Shaping a nanobody against a Micavibrio DUF736 protein

The target, a DUF736 domain-containing protein from an unclassified Micavibrio, possibly one domain of it: MSIIANMKKQENGSFEGKLKTATLNLHLKLQPIGDAEANDNKPDFRAKIGSFEAGAGWNKISDNQNPYISVQIDAPEFPNPIYANLVQKDDQYILIWSRQN

The starting binder, a nanobody: QVQLVESGGGLVQAGGSLRLSCAASGSISSIELMGWYRQAPGKQRELVATINKRGSIKYADSVKGRFTISRDNAKNTVYLQMNSLKPEDTAVYYCRHIILERGVLENYWGQGTQVTVSS

In silico complex, binder last:
């Protein structure tokens, strides 16, 4: 639906970027949790806004067989959690938001 | 670094069979998906078959019943048995792996192997 961040992949497998929406301009980090287990229920990433533990990310493979990271973040000032997918487009990683029902 | 090497392509008459192999080498942590794609001249690359680490298989409709994907996890190798080949199967066949590395899913592609089916 909408791109809300451009993220840079770091050497350690983390992703960093600015979450920009109509009202938000926040520093977002996705940090790998470090376990290489194939557990769909267990998060693969911690999502941080600054120093705040805002949520999690999960490695996923789409029906089209493309890898992505499903991201969920929330904070007391958010009216609802933010659900977004981090996808690779060429050399870039973009965080794509869509409205959840 | 991970490298994928395809083998088993070649020229075959219609109705014939070929078996493709793709071995992954290098520092392999966890292979989440193995698969085969193909690209005919002037066309986009298309999925042929995939198998995930739990054994779930997906085939393109055009190859169902004729092609069989299999794997040997101990050798990090994926196979494609191609039976009842048709001229329409003529393409470069590419091996693909999705590998979990340092917490991130990474795509790896082979260099491709030519399959030519003559009528």
């Amino acid at each position: 639906m909408s791109i809300i961040a451009n993220m840079k992949k770091q050497e350690n497998g983390s992703f960093e970027g600015k979450l920009k929406t109509a009202t938000l301009n926040l520093h977002l980090k996705l940090q790998p949790i470090g376990d290489a287990e194939a557990n769909d229920n267990k998060p693969d990433f911690r999502a941080k806004i600054g120093s705040f533990e805002a949520g999690a990310g999960w490695n996923k493979i789409s029906d089209n067989q493309n890898p992505y990271i499903s991201v969920q973040i929330d904070a007391p000032e958010f009216p609802n959690p933010i659900y977004a997918n981090l996808v690779q487009k060429d050399d870039q990683y973009i965080l794509i938001w869509s409205r959840q029902n | 670094q991970v490298q994928l090497v395809e083998s088993g392509g070649g020229l075959v008459q219609a109705g014939g069979s070929l078996r493709l192999s793709c071995a992954a080498s290098g520092s392999i942590s966890s292979i989440e998906l193995m698969g085969w794609y193909r690209q005919a001249p002037g066309k986009q690359r298309e999925l042929v078959a995939t198998i995930n680490k739990r054994g779930s298989i997906k085939y393109a409709d055009s190859v169902k019943g004729r092609f069989t994907i299999s794997r040997d996890n101990a050798k990090n190798t994926v196979y494609l048995q191609m039976n009842s080949l048709k001229p329409e199967d003529t393409a470069v066949y590419y091996c693909r792996h999705i590998i979990l590395e340092r917490g991130v899913l990474e795509n790896y592609w082979g260099q491709g192997t030519q399959v030519t089916v003559s009528s």

The site combines strand residues of the target, including Lys9, Gly13, Phe15, Asp44, Phe45, Asn59, Ile61, Gln65 and Pro67, with loop residues such as Asn12 and Ala38. Numbering is sequential along each chain and follows no antibody scheme. All structures and binding effects here are computed, and none is an experimental finding. Each mutant is compared with the working design, the best so far.

Binder Leu33, in CDR1, rests against target Gln65. Does Leu33Tyr help or harm binding?

Prediction: It harms. The mutant has no dependable placement on the target, perhaps because the larger ring fits poorly beside Gln65. Leucine stays.

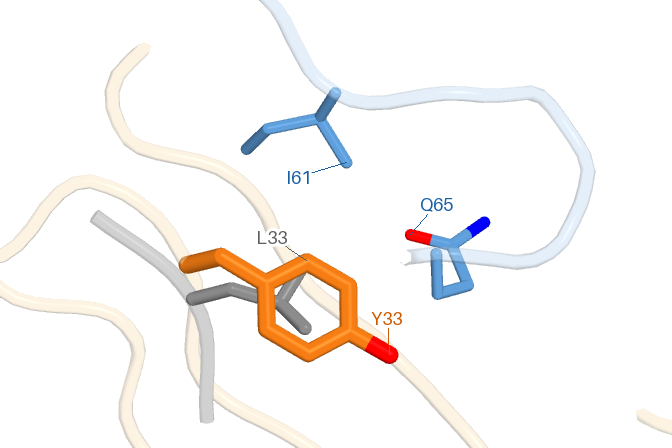
Leu33Tyr near target Ile61 and Gln65, with the old side chain gray, the new one orange and target residues blue. Throughout, dashed lines are the polar contacts of just the one model drawn; the text counts only contacts that most of the models share.

Binder Leu100, in CDR3, only grazes target Ala36 and Asn59. Suppose Leu100Tyr were introduced: what would happen to binding?

Prediction: It would likely improve. Tyrosine lies against target Glu37 and Ala38, and its longer reach and polar tip may suit this acidic stretch. It joins the working design.

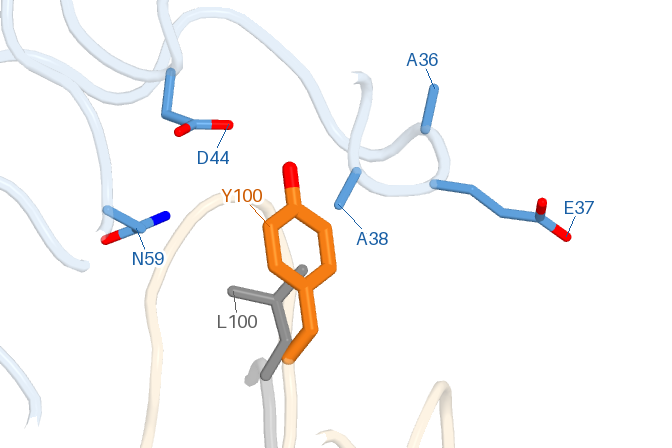
Leu100Tyr with target Ala36, Glu37, Ala38 and Asn59.

Binder Gly103, in CDR3, makes a backbone hydrogen bond to target Asn59. Could Gly103Thr give a tighter hold?

Prediction: No, a much looser one, with no convincing complex. Glycine needs little room and allows unusual backbone angles, and threonine probably sacrifices one advantage or both. Glycine stays.

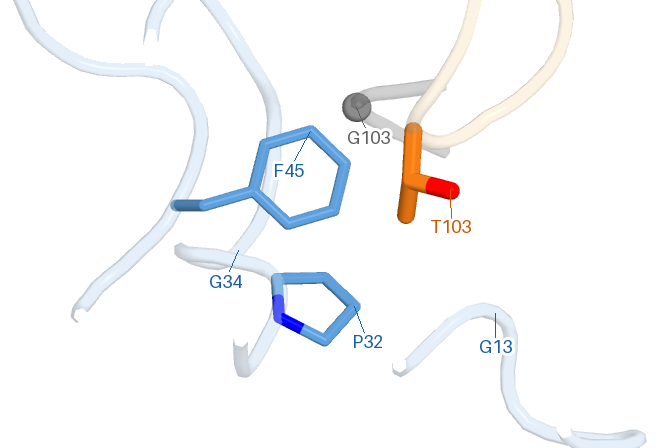
Gly103Thr with target Gly13, Pro32 and Phe45.

Binder Tyr100 leans on target Glu37 and Ala38. Is Tyr100Thr a help or a harm?

Prediction: A large harm. The binder's position becomes uncertain, plausibly because threonine is too short to reach that stretch. Tyrosine is kept.

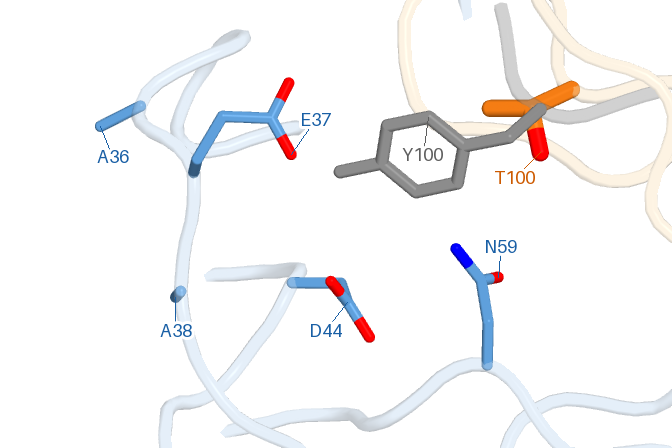
Tyr100Thr with target Glu37, Ala38 and Asp44.

Binder Glu32, in CDR1, brushes target Ala38 and Ile61. What would Glu32Asn do to binding?

Prediction: It would probably weaken greatly, with no reliable binding arrangement. The side chain shortens and loses its charge, but such faint contacts do not explain the drop. Glutamate stays.

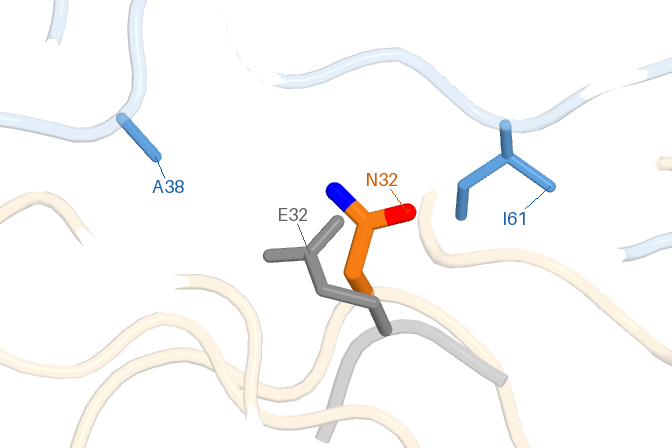
Glu32Asn with target Ala38 and Ile61.

Binder Glu101, in CDR3, has no lasting contact with the target. Could Glu101Ile tighten the hold?

Prediction: No, it loosens considerably. Isoleucine finds no partner either, and binder Val104 loses touch with target Gly13, suggesting an indirect shift of the loop. The substitution is set aside.

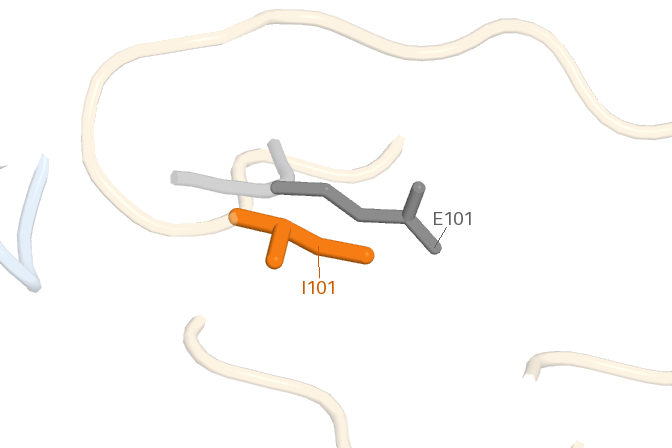
Glu101Ile, with no target residue close enough to draw.

Binder Glu106, in CDR3, forms a salt bridge with target Lys9. Does Glu106Leu help or harm binding?

Prediction: It harms. Leucine only skims Lys9, and binder Val104 comes away from target Phe45. The charge pair probably helps seat this part of the loop, and it is retained.

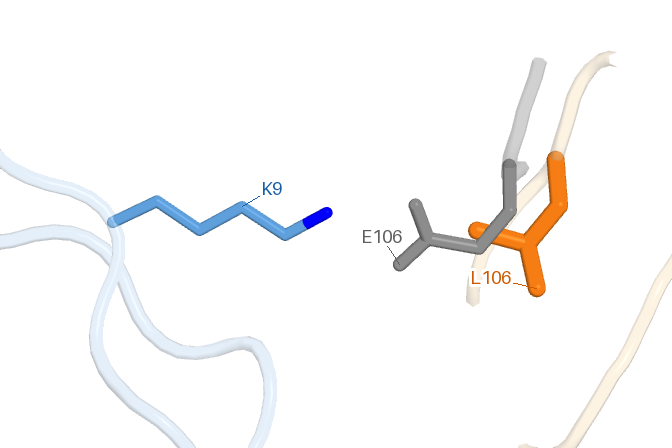
Glu106Leu with target Lys9.

Binder Leu105, in CDR3, nestles against target Asn59, Ile61 and Pro67. Suppose it were changed by Leu105Ser: how would binding respond?

Prediction: It would likely weaken sharply, and the model cannot settle on a complex. Small, polar serine presumably leaves the nonpolar surface of Ile61 and Pro67 uncovered. Leucine stays.

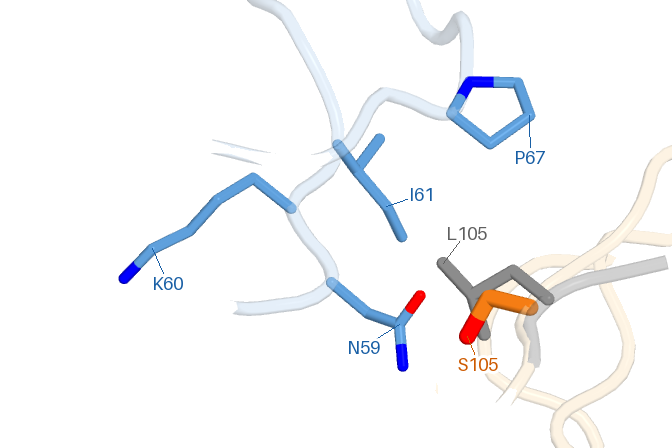
Leu105Ser with target Asn59, Ile61 and Pro67.

Binder Tyr100 still sits against target Glu37 and Ala38. Could Tyr100Phe give a firmer grip?

Prediction: No, a far weaker one, without a trustworthy placement. Only the hydroxyl is removed, so a polar tip seems to matter on this ring. The contacts leave the size of the loss unexplained, since nonpolar leucine was tolerated here. Tyrosine is kept.

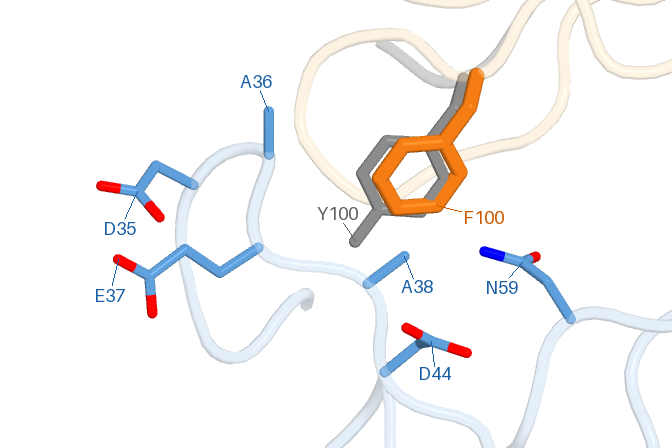
Tyr100Phe with target Asp35, Glu37, Ala38 and Asp44.

Binder Asn52, in CDR2, has no persistent target contact, Tyr100 meets target Glu37 and Ala38, and Val104, in CDR3, touches target Gly13, Pro32 and Phe45. Do Asn52Thr, Tyr100Lys and Val104Pro together help or harm?

Prediction: They help. Lys100 forms a salt bridge with target Asp44, Pro104 fits against target Lys9, Gly13, Phe15 and Phe45, and Thr52 remains without a steady partner. Binder Leu47 loses contact with target Gln65, and binder Lys58 loses its hydrogen bond to the target's Asp63 backbone. The new charge pair and a stiffer loop may outweigh those losses, though no single substitution can take the credit. All three enter the working design.

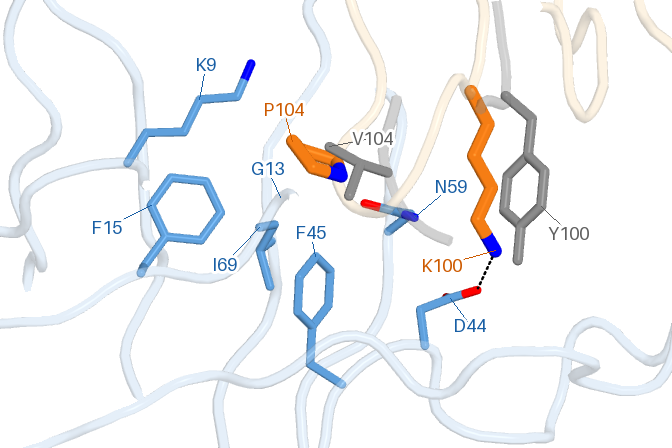
Val104Pro and Tyr100Lys with target Lys9, Gly13, Phe15, Asp44 and Phe45.

Binder Leu105 covers target Asn59, Ile61 and Pro67. What would happen to binding with Leu105Asp?

Prediction: It would probably fall steeply, with no credible docking. Burying a charge against nonpolar residues is costly, and together with serine this suggests that the position needs a hydrophobic side chain. Leucine stays.

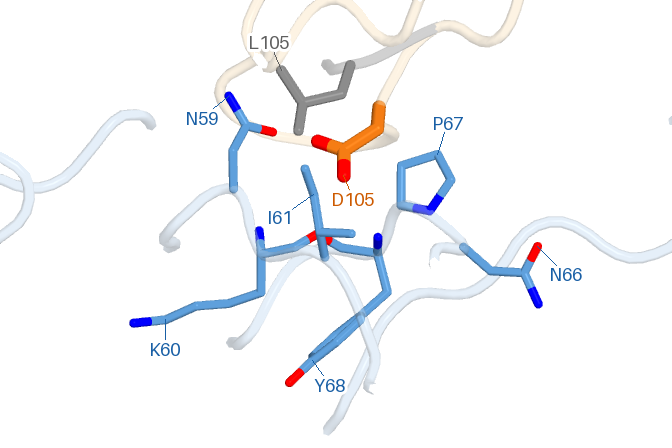
Leu105Asp laid onto the earlier design's pose, with target Asn59, Ile61 and Pro67.

The backbone of binder Gly103 hydrogen-bonds to target Asn59. Could Gly103Asp strengthen the hold?

Prediction: No, the hold is much looser. Aspartate touches target Pro32 and Phe45 and hydrogen-bonds to Asn59, but it sits near the like charge of target Asp44. Repulsion probably adds to the cost of losing glycine, despite the extra contacts. Glycine stays.

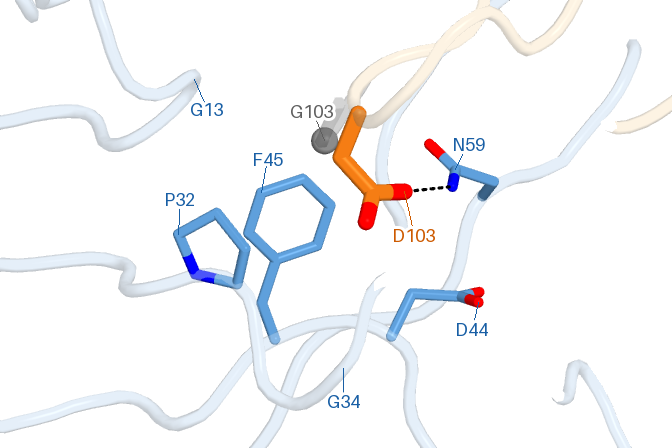
Gly103Asp with target Pro32, Asp44, Phe45 and Asn59.

With that same backbone bond from binder Gly103 to target Asn59 in place, does Gly103Val help or harm?

Prediction: It harms greatly, leaving the binder without a well-defined position. Polar, charged and nonpolar replacements all fare badly, which points to glycine's size or flexibility as the requirement. Glycine is kept.

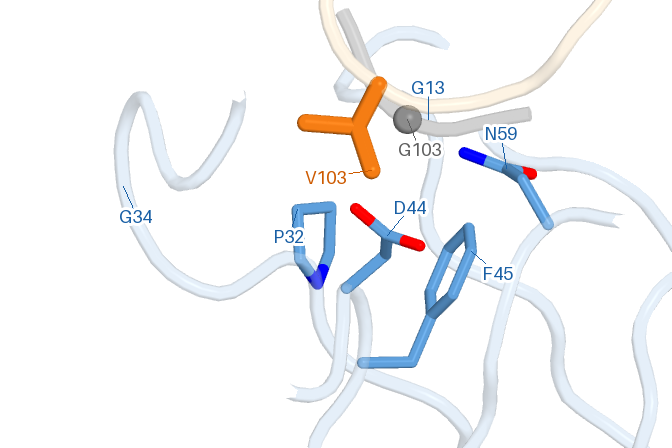
Gly103Val with target Pro32, Phe45 and Asn59.

Binder Glu101, now beside Lys100, still makes no regular contact with the target. Suppose Glu101Ile were introduced here: what would binding do?

Prediction: It would likely improve. Isoleucine again has no steady partner, so contacts do not explain the gain. The same substitution was costly alongside Asn52, Tyr100 and Val104, so its effect appears to depend on the rest of the binder, perhaps through loop shape. It joins the working design.

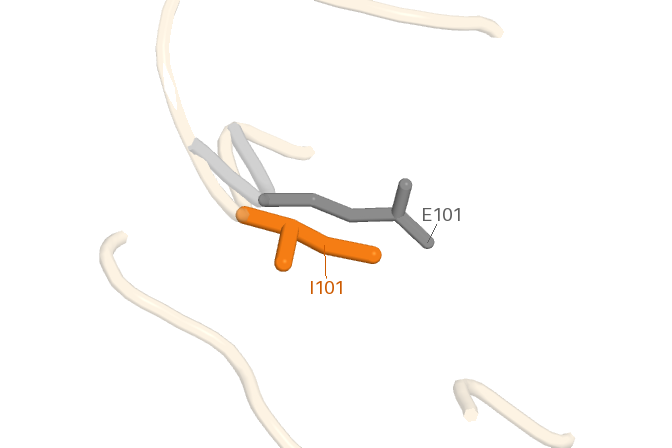
Glu101Ile, with no target residue near enough to be shown.

Binder Glu32 grazes target Ile61, Thr50 in CDR2 touches and hydrogen-bonds to target Gln65, and Pro104 sits on target Gly13, Phe15 and Phe45. Could Glu32Ser, Thr50Met and Pro104Leu together give a tighter hold?

Prediction: No, a far looser one, and no clear complex emerges. Methionine lacks threonine's hydroxyl and leucine lacks proline's rigidity, but the blame cannot be divided among the three. None is kept.

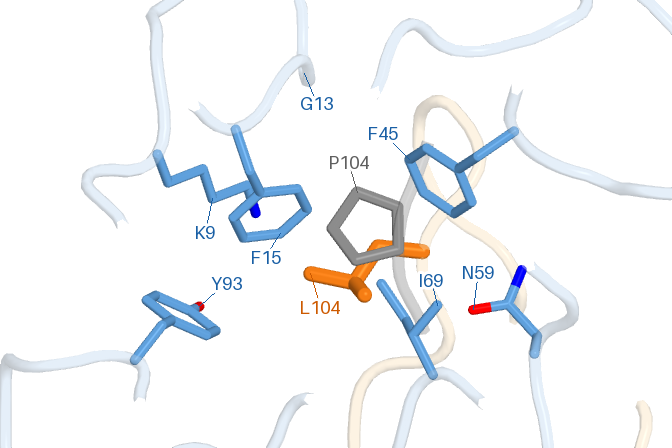
Pro104Leu with target Gly13, Phe15 and Phe45.

In CDR3, binder Arg102 lies against target Asn12 and hydrogen-bonds to its backbone. Binder Gly103 and Leu105 make backbone hydrogen bonds to target Asn59, and Leu105 also presses on Asn59 and Ile61. Do Arg102Leu, Gly103Arg and Leu105Tyr together help or harm?

Prediction: They harm severely, and the binder cannot be placed with confidence. Losing glycine might suffice, though the loss of arginine's hydrogen bond and the bulk of tyrosine could contribute. None is kept.

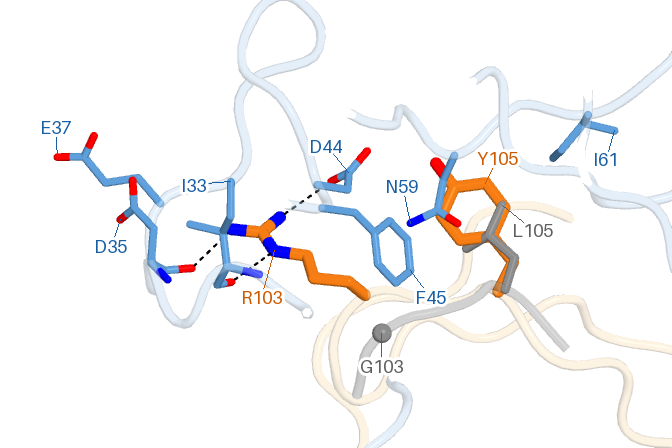
Gly103Arg and Leu105Tyr with target Asp44, Phe45, Asn59 and Ile61.

The best design overall carries Asn52Thr, Leu100Lys, Glu101Ile and Val104Pro. It is predicted to bind far better than the starting nanobody, with a confidently modelled interface.

Its sequence: QVQLVESGGGLVQAGGSLRLSCAASGSISSIELMGWYRQAPGKQRELVATITKRGSIKYADSVKGRFTISRDNAKNTVYLQMNSLKPEDTAVYYCRHIIKIRGPLENYWGQGTQVTVSS

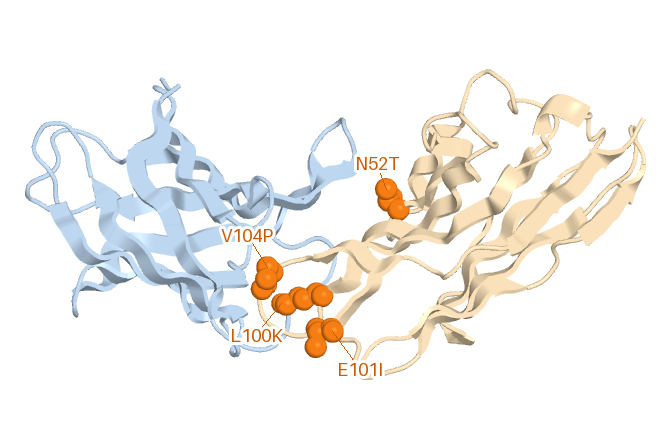
The final complex, with the target pale blue, the binder pale orange and side chains that differ from the start as orange spheres.

The predictions favor a binder whose CDR3 carries most of the interface. They favor glycine at 103, bonded through its backbone to target Asn59, a compact nonpolar residue at 104 against target Phe15 and Phe45, and hydrophobic Leu105 beside Ile98 over target Ile61. Around this core, binder Glu106 pairs with target Lys9, and Arg102 reaches target Asn12. Position 100 does best with a long side chain ending in a polar or positive group, such as lysine facing target Asp44. Binder Leu33, Thr50 and Arg96 gather around target Gln65.

The predictions argue against any replacement tried for Gly103, small polar or acidic residues at 105, threonine or phenylalanine at 100, tyrosine at 33 and removing the charge at 106. Light contact is no guarantee that a position is free to change: Glu32 is best left alone, and isoleucine at 101 is favored only in the company of Thr52, Lys100 and Pro104.